# Tuning a helical minibinder against a GNAT acetyltransferase

The target is a GNAT-family acetyltransferase from the bacterium Priestia, possibly a single domain of the full protein. Enzymes of this family typically transfer an acetyl group from acetyl-CoA to a substrate.

Target sequence: MRVYLSPLQKKDASKVFAYWSDEEVTRYMNIEPFTTLYQAESMIALLQSLTKEGKATRYAIRLKTSDEIIGTCGLNRIDYVKKQAEIGYDLGKPFWKKGLMTEALCLLLEKAFEEFHIQEIEAKVDPNNKDSITLLKKFSFQLEEAYESDDCTCLYTVNKEKVSAILSGRSKGKK

Our starting point is a 78-residue minibinder: NNSEEQLAFYLQLALNMLRRLMKHQARLMKALEDDKSTEKEKERALKEYERAREELEGVLKFMEKKIEKMKEEEKKKQ

The predicted pose of the binder on its target:
């Protein structure tokens, strides 16, 4: 495992700005590309507040070798009654296609199940985002065909039971 | 100065969230009015509307807290 998850901090703003000012990185996110460092600082402050209130979480994805932030992931929404959460994730462009997000998602899903007691995970993805769909399928996410959206977003879901066997196998095999 | 720029950024986020909420509201109304819509489709549309509303409320509540702190700081200087 080359990555770990930690709280997003104000000092991460420069790197977050570098990644989230790139239109290719933000293409499938619900934000406009940032044009100032100040927007990154403001977003981190908001995300920290939402995490403190327990309504959402957003973690920094860091390399173990350098502690460098390479992206973010988290629970965009947590429904404690239904034990459901929606995940979101992004990775800085230099770190694409290296299997790093697969490793981060393993850690995020373990947190969702063990720390937040979630039973079902949802992900909304643009059908043109083939890399994201491929990633979700590695964790046995399935397309909800009954989901309709005006913005052409697809809904993928997975239950804890289906993904827990995969997470245990990945931890033991560690390839 | 920094506080004003922060509030402007959060307001811009809230405006974008409002646009998405209005889109989900329109979709919900369509599902409720369409005789061919299933109960599962209606429930999903309602859930997405409520999610969008809650996201907007979260940002607005965070902004209110920021504004209250600014008012308290100004009051202490008097």
């Amino acid at each position: 495992m080359r990555v770990y998850l930690s709280p997003l901090q104000k000092k991460d703003a420069s790197k977050v700005f570098a990644y989230w000012s790139d239109e290719e990185v933000t293409r499938y996110m619900n934000i406009e590309p940032f044009t100032t460092l100040y927007q990154a600082e403001s977003m981190i402050a908001l995300l920290q507040s939402l995490t403190k209130e327990g309504k959402a979480t957003r973690y920094a994805i860091r390399l173990k070798t350098s502690d460098e932030i390479i992206g973010t992931c988290g629970l965009n929404r947590i429904d404690y009654v239904k034990k459901q959460a929606e995940i979101g994730y992004d990775l800085g462009k230099p770190f694409w296609k290296k299997g790093l997000m697969t490793e981060a998602l393993c850690l995020l899903l373990e947190k969702a199940f063990e720390e937040f007691h979630i039973q079902e995970i949802e992900a909304k993805v643009d059908p043109n985002n083939k890399d994201s769909i491929t990633l979700l399928k590695k964790f046995s996410f399935q397309l909800e065909e009954a989901y309709e959206s005006d913005d052409c977003t697809c809904l993928y879901t997975v239950n804890k039971e289906k993904v827990s066997a995969i997470l245990s196998g990945r931890s033991k095999g560690k390839k | 100065n920094n506080s004003e720029e922060q509030l402007a950024f959060y307001l811009q986020l809230a405006l974008n969230m409002l646009r998405r909420l209005m889109k989900h509201q329109a979709r919900l109304m369509k599902a409720l009015e369409d005789d061919k819509s299933t109960e599962k489709e209606k429930e999903r549309a309602l859930k997405e509307y409520e999610r969008a509303r809650e996201e907007l409320e979260g940002v607005l509540k965070f902004m209110e807290k920021k504004i209250e702190k600014m008012k308290e700081e100004e009051k202490k200087k008097q």

The site on the target has three main parts. A helical stretch from Tyr38 to Glu53 displays greasy side chains such as Met43 and Leu46. A group of strands offers a polar surface built from Arg77, Gln84, Glu122 and Lys124, and an acidic loop runs from Ala146 to Asp151. The binder meets this site with two helices.

Each design below makes one substitution in the binder and is compared with the running best. All the structures are computational predictions, and the outcomes come from scoring their interfaces, with nothing measured in a lab.

## Design 1: E55D

Glu55, on the binder's second helix, only grazes the target's Arg77. Shortening it to aspartate scores above the starting design. Asp55 forms a salt bridge with Arg77, probably because the shorter side chain holds the same negative charge in a better position. E55D is carried forward.

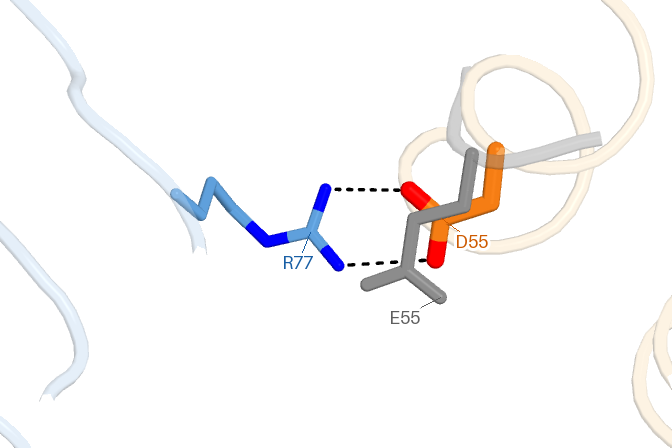
E55D beside the target's Arg77, with the old side chain in gray, the new one in orange and target residues in blue. In every panel, a dashed line is a polar contact in that particular model; the description keeps to bonds found in a majority of the models.

## Design 2: F62H

Further along that helix, the binder's Phe62 rests against the target's Ala45, Leu46 and Ser49. Histidine here is predicted to be neutral. It covers the same three residues, suggesting that a smaller, more polar ring can do the same job. The running best keeps Phe62.

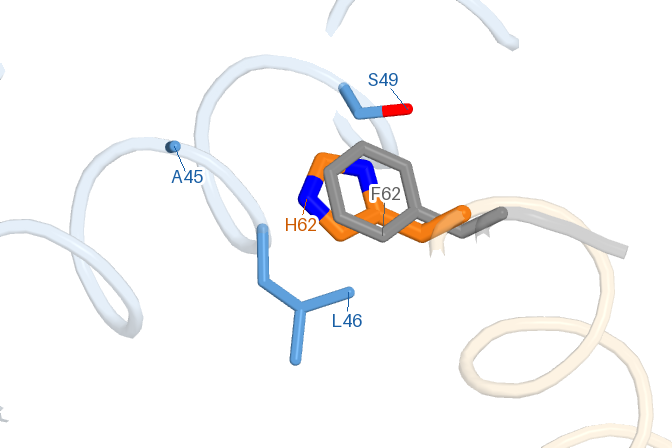
F62H with the target's Ala45, Leu46 and Ser49.

## Design 3: L13V

On the binder's first helix, Leu13 packs against the target's Met43. With valine in its place, the design ranks about level with the running best. Val13 loses Met43 and only brushes the target's Leu46, while the binder's Lys23 slips off the target's Asp150. A smaller hydrophobic group seems adequate, but Leu13 stays.

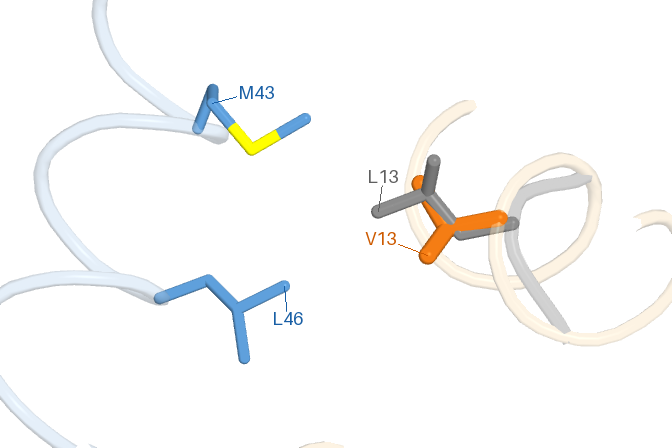
L13V near the target's Met43 and Leu46.

## Design 4: R27H

The binder's Arg27 reaches from the first helix to the acidic loop, where it hydrogen-bonds to the backbone of Glu148 and lies against Glu148 and Ser149. Swapping it for histidine leaves the score essentially unchanged. His27 preserves the backbone bond and packs against Glu148 and Asp150, which may explain why arginine is not missed. The substitution is set aside.

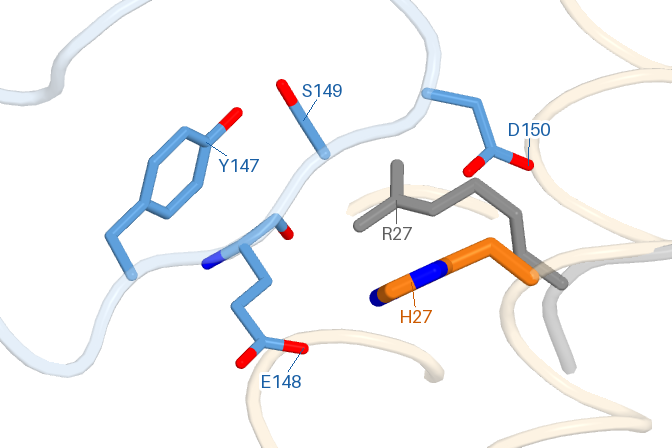
R27H alongside target residues Tyr147 to Asp150.

## Design 5: R51K

Arg51, on the binder's second helix, has mixed company. It packs against the target's Arg77 and forms a salt bridge with Glu122, but its charge sits close to the positive charges of Arg77 and Lys124. Lysine at this position ranks worse.

Lys51 keeps the packing and the salt bridge, and remains near Lys124. Elsewhere, the binder's Lys23 loses touch with the target's Asp150, but that also happens in the neutral L13V design. The contacts offer no clear explanation for the drop, and the running best stands.

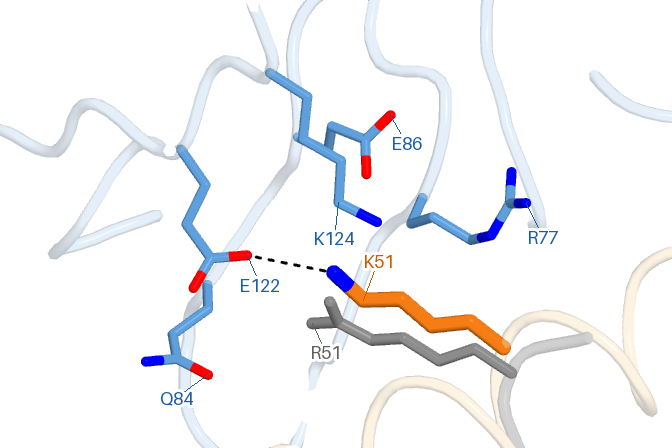
R51K among the target's Arg77, Gln84, Glu86, Glu122 and Lys124.

## Design 6: R51N

The same Arg51, set between the target's Glu122, Arg77 and Lys124, now becomes asparagine. This substitution is predicted to be beneficial. Asn51 gives up the salt bridge but still packs against Arg77, and it brings no positive charge toward Arg77 or Lys124.

Relief from repulsion plausibly outweighs the lost ion pair, especially as the binder's Arg44 and Lys47 also pair with Glu122. Lysine, being positive, could not offer the same relief. R51N joins E55D in the running best.

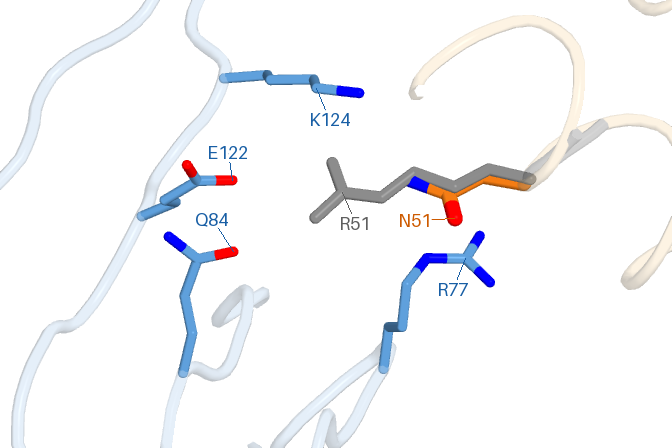
R51N with the target's Arg77, Gln84, Glu122 and Lys124.

## Design 7: K65L

Late in the second helix, the binder's Lys65 forms a salt bridge with the target's Glu53. Leucine scores about the same, even though it makes no lasting contact with the target. The bridge may be worth little because it lies at the edge of the interface, where water competes for both charges. Lys65 is retained.

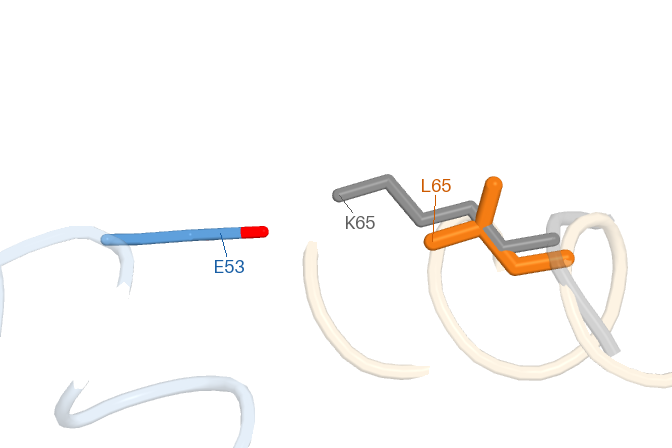
K65L near the target's Glu53.

## Design 8: Q6K

Gln6, early in the binder's first helix, makes only glancing contact with the target's Ser42. Changing it to lysine is predicted to be neutral. Lys6 finds a salt bridge with the target's Glu41, but the gain may be offset by the cost of pinning down a flexible side chain. The running best is unchanged.

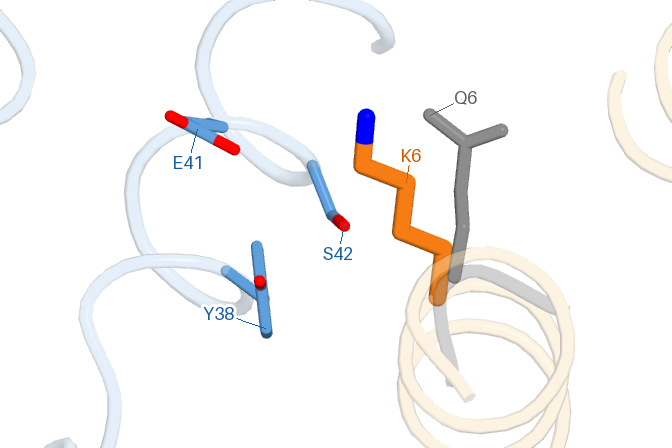
Q6K with the target's Tyr38, Glu41 and Ser42.

## Design 9: N2E

Near the binder's N-terminus, Asn2 leans on the target's Tyr38. The glutamate version ranks neither better nor worse. Glu2 keeps the packing and adds a hydrogen bond to Tyr38, while the binder's Arg27 loses contact with the target's Asp150. A bond so near the end of the chain probably adds little, and Asn2 stays.

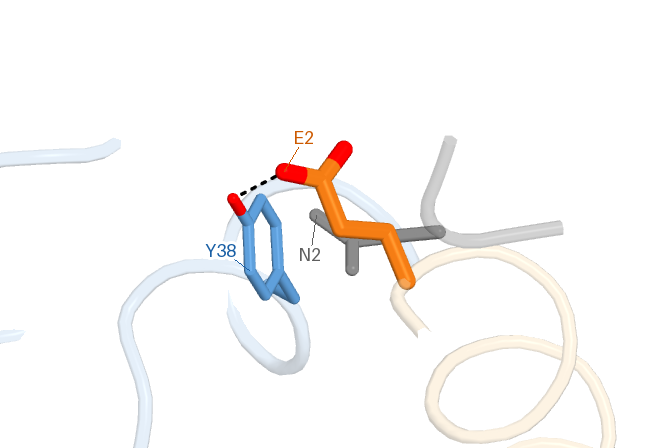
N2E beside the target's Tyr38.

## Design 10: K65Y

The binder's Lys65, partner of the target's Glu53, is next replaced by tyrosine. The result is level with the running best. Like leucine, the aromatic ring finds no steady partner on the target, so extra bulk appears to have nothing to grip here. It is not adopted.

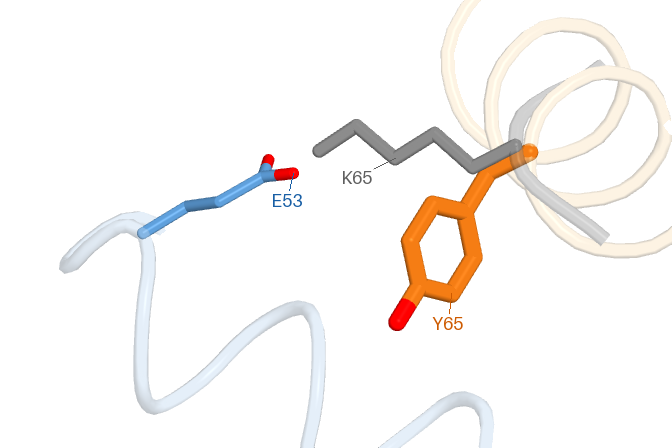
K65Y near the target's Glu53.

## Design 11: K65T

Threonine puts a small polar group where the binder's Lys65 pairs with the target's Glu53. This substitution is predicted to be neutral. Thr65 makes no persistent target contact, and the binder's Arg27 comes away from the target's Asp150. Lys65 remains, although three quite different replacements suggest that its salt bridge is dispensable.

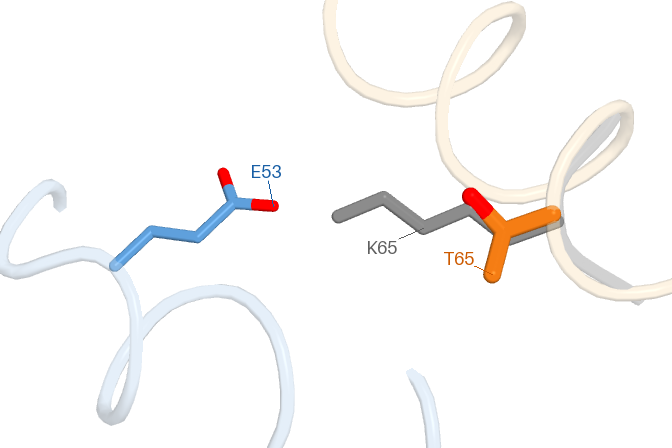
K65T near the target's Glu53.

## Design 12: R27Y

In the running best, the binder's Arg27 lies against Ser149 and Asp150 of the target's loop. Tyrosine makes no real difference to the ranking. Its ring settles against Glu148 and Ser149 instead. As with histidine, the loop seems to accept another large polar side chain without needing a positive charge. Arg27 is kept.

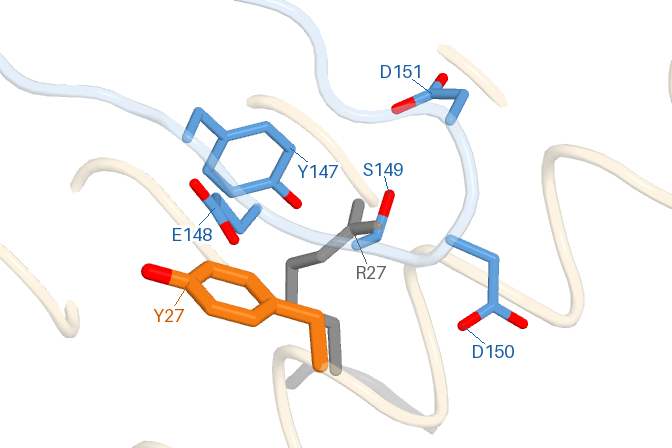
R27Y alongside target residues Tyr147 to Asp151.

## Design 13: E41I

The binder's own Glu41, on its second helix, has no regular contact with the target. Isoleucine here scores on a par with the running best. Ile41 just reaches the target's Ala146, the binder's Lys40 now packs on that alanine, and the binder's Arg27 gains a salt bridge with the target's Asp151. These additions may be too peripheral to matter, and E41I is left behind.

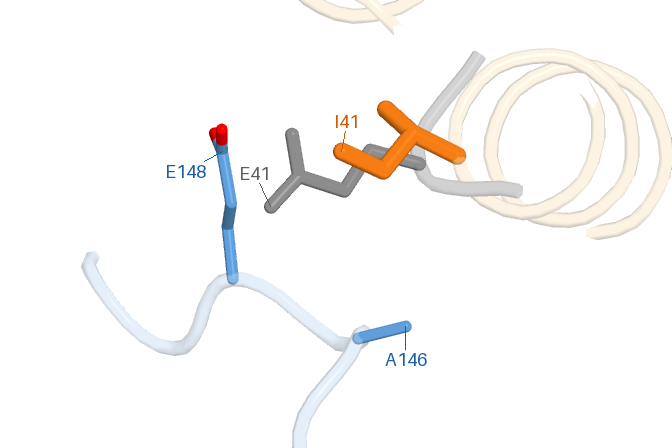
E41I near the target's Ala146 and Glu148.

## Design 14: R20L

Arg20, on the binder's first helix, lightly touches the target's Asn30. A change to leucine is predicted to be neutral. Leu20 skims Asn30 and Asp151, and the binder's Arg27 loses its contact with the target's Asp150. These polar neighbors probably give leucine little to bury itself against, so the design carries on with Arg20.

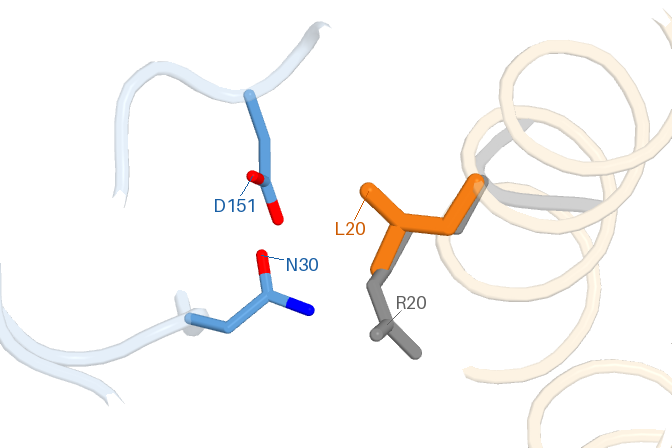
R20L with the target's Asn30 and Asp151.

## Design 15: Q6E

The binder's Gln6, with its faint contact to the target's Ser42, now becomes glutamate. The score hardly moves. Glu6 only brushes the target's Tyr38 and Ser42. Since either charge is tolerated, this position is likely too loosely engaged to matter much, and it remains glutamine.

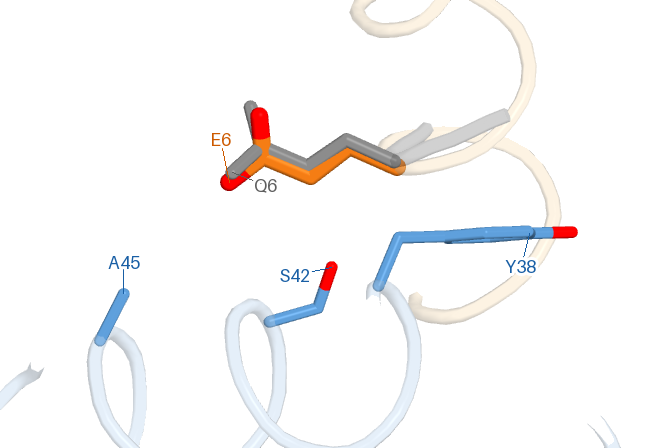
Q6E with the target's Tyr38, Ser42 and Ala45.

## Design 16: G58N

Gly58, in the binder's second helix, has no side chain and no steady contact with the target. Asparagine here scores above the running best. Asn58 packs against the target's Leu50 and Lys55 and hydrogen-bonds to that lysine.

The likely reason is that the side chain fills unused space while giving its polar tip a partner. Replacing glycine also tends to steady a helix, which may contribute. G58N is carried forward with E55D and R51N.

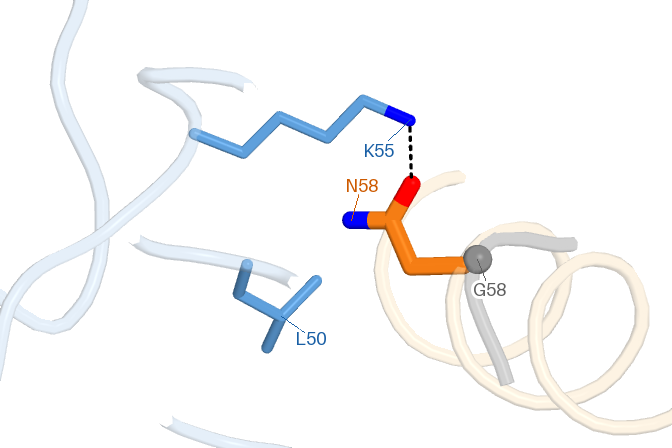
G58N with the target's Leu50 and Lys55.

## Design 17: L13S

The binder's Leu13, which rests on the target's Met43, is changed to serine. This substitution is predicted to be deleterious. Ser13 has no stable contact with the target. Valine also gave up Met43 without a penalty, so that contact alone cannot be the explanation. More likely, this spot needs some hydrophobic bulk, which valine supplies and serine lacks. Leu13 stays.

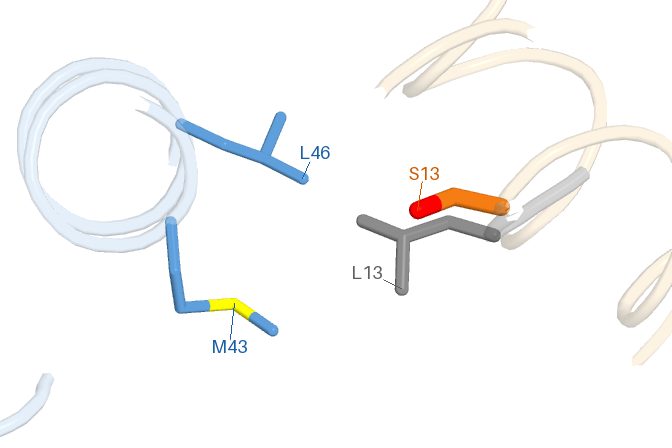
L13S near the target's Met43 and Leu46.

## Design 18: F62M

Methionine replaces the binder's Phe62, the ring lying over the target's Ala45, Leu46 and Ser49. The design ranks about the same as the running best. Met62 covers Ala45 and Leu46, while the target's Ser49 picks up a hydrogen bond from the binder's Lys65.

Elsewhere, packing is lost between binder Glu48 and target Tyr147, and between binder Asn58 and target Lys55. Taken with histidine, this suggests that covering the patch matters more than having an aromatic ring. Phe62 is retained.

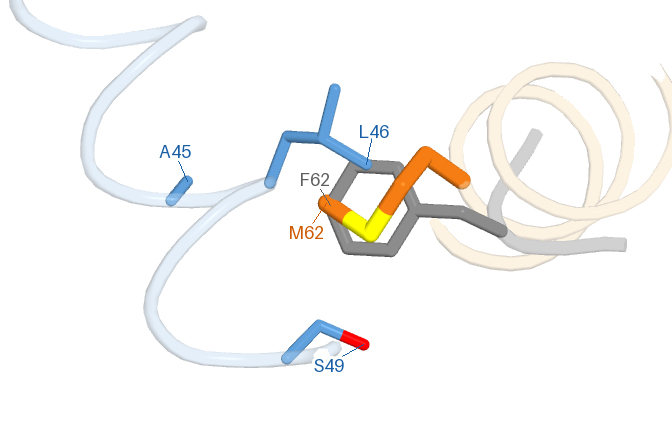
F62M with the target's Ala45, Leu46 and Ser49.

## The resulting binder

The best design overall is design 16, which combines E55D, R51N and G58N, all on the second helix. It ranks far better than the starting design, and its interface is predicted with confidence.

Final sequence: NNSEEQLAFYLQLALNMLRRLMKHQARLMKALEDDKSTEKEKERALKEYENAREDLENVLKFMEKKIEKMKEEEKKKQ

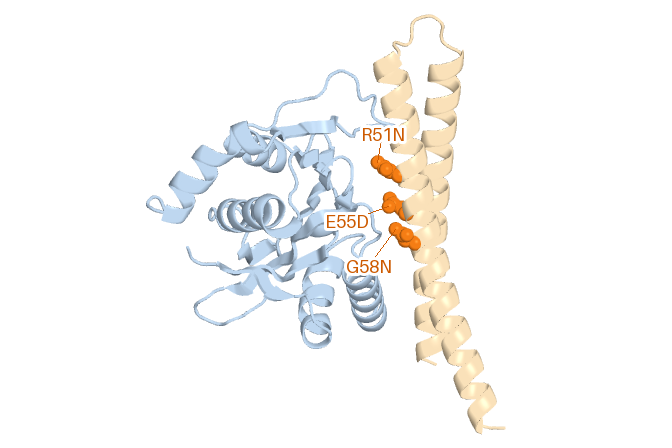
The final complex, with the target in pale blue, the binder in pale orange and the side chains that differ from the start as orange spheres.

## What this target wants from a binder

The predictions favor a binder that complements the target's Arg77. In the final model, binder Glu54 and Asp55 both form salt bridges with it, and Asn51 packs against it and hydrogen-bonds to it through the backbone. Aspartate is preferred over glutamate at position 55, and neutral asparagine over arginine or lysine at 51. Nearby, binder Arg44 and Lys47 pair with the target's Glu122, and binder Glu48 with its Lys124, though these positions were never varied.

Along the target's helix, the models favor filled space and hydrophobic cover. Binder position 13 suits leucine or valine, and position 62 accepts a sizable side chain such as phenylalanine, histidine or methionine. At 58, asparagine offers both packing and a hydrogen bond to the target's Lys55. The binder's Phe9 and Tyr10, also untested, sit around the target's Ser42, with Phe9 extending to Phe34 and Met43.

The predictions argue against a positive charge at binder position 51, a small polar residue like serine at 13, and a bare glycine at 58. Binder positions 2, 6, 20, 27, 41 and 65 tolerate every substitution tried, and gaining or losing a salt bridge at these margins leaves the computed ranking about where it was.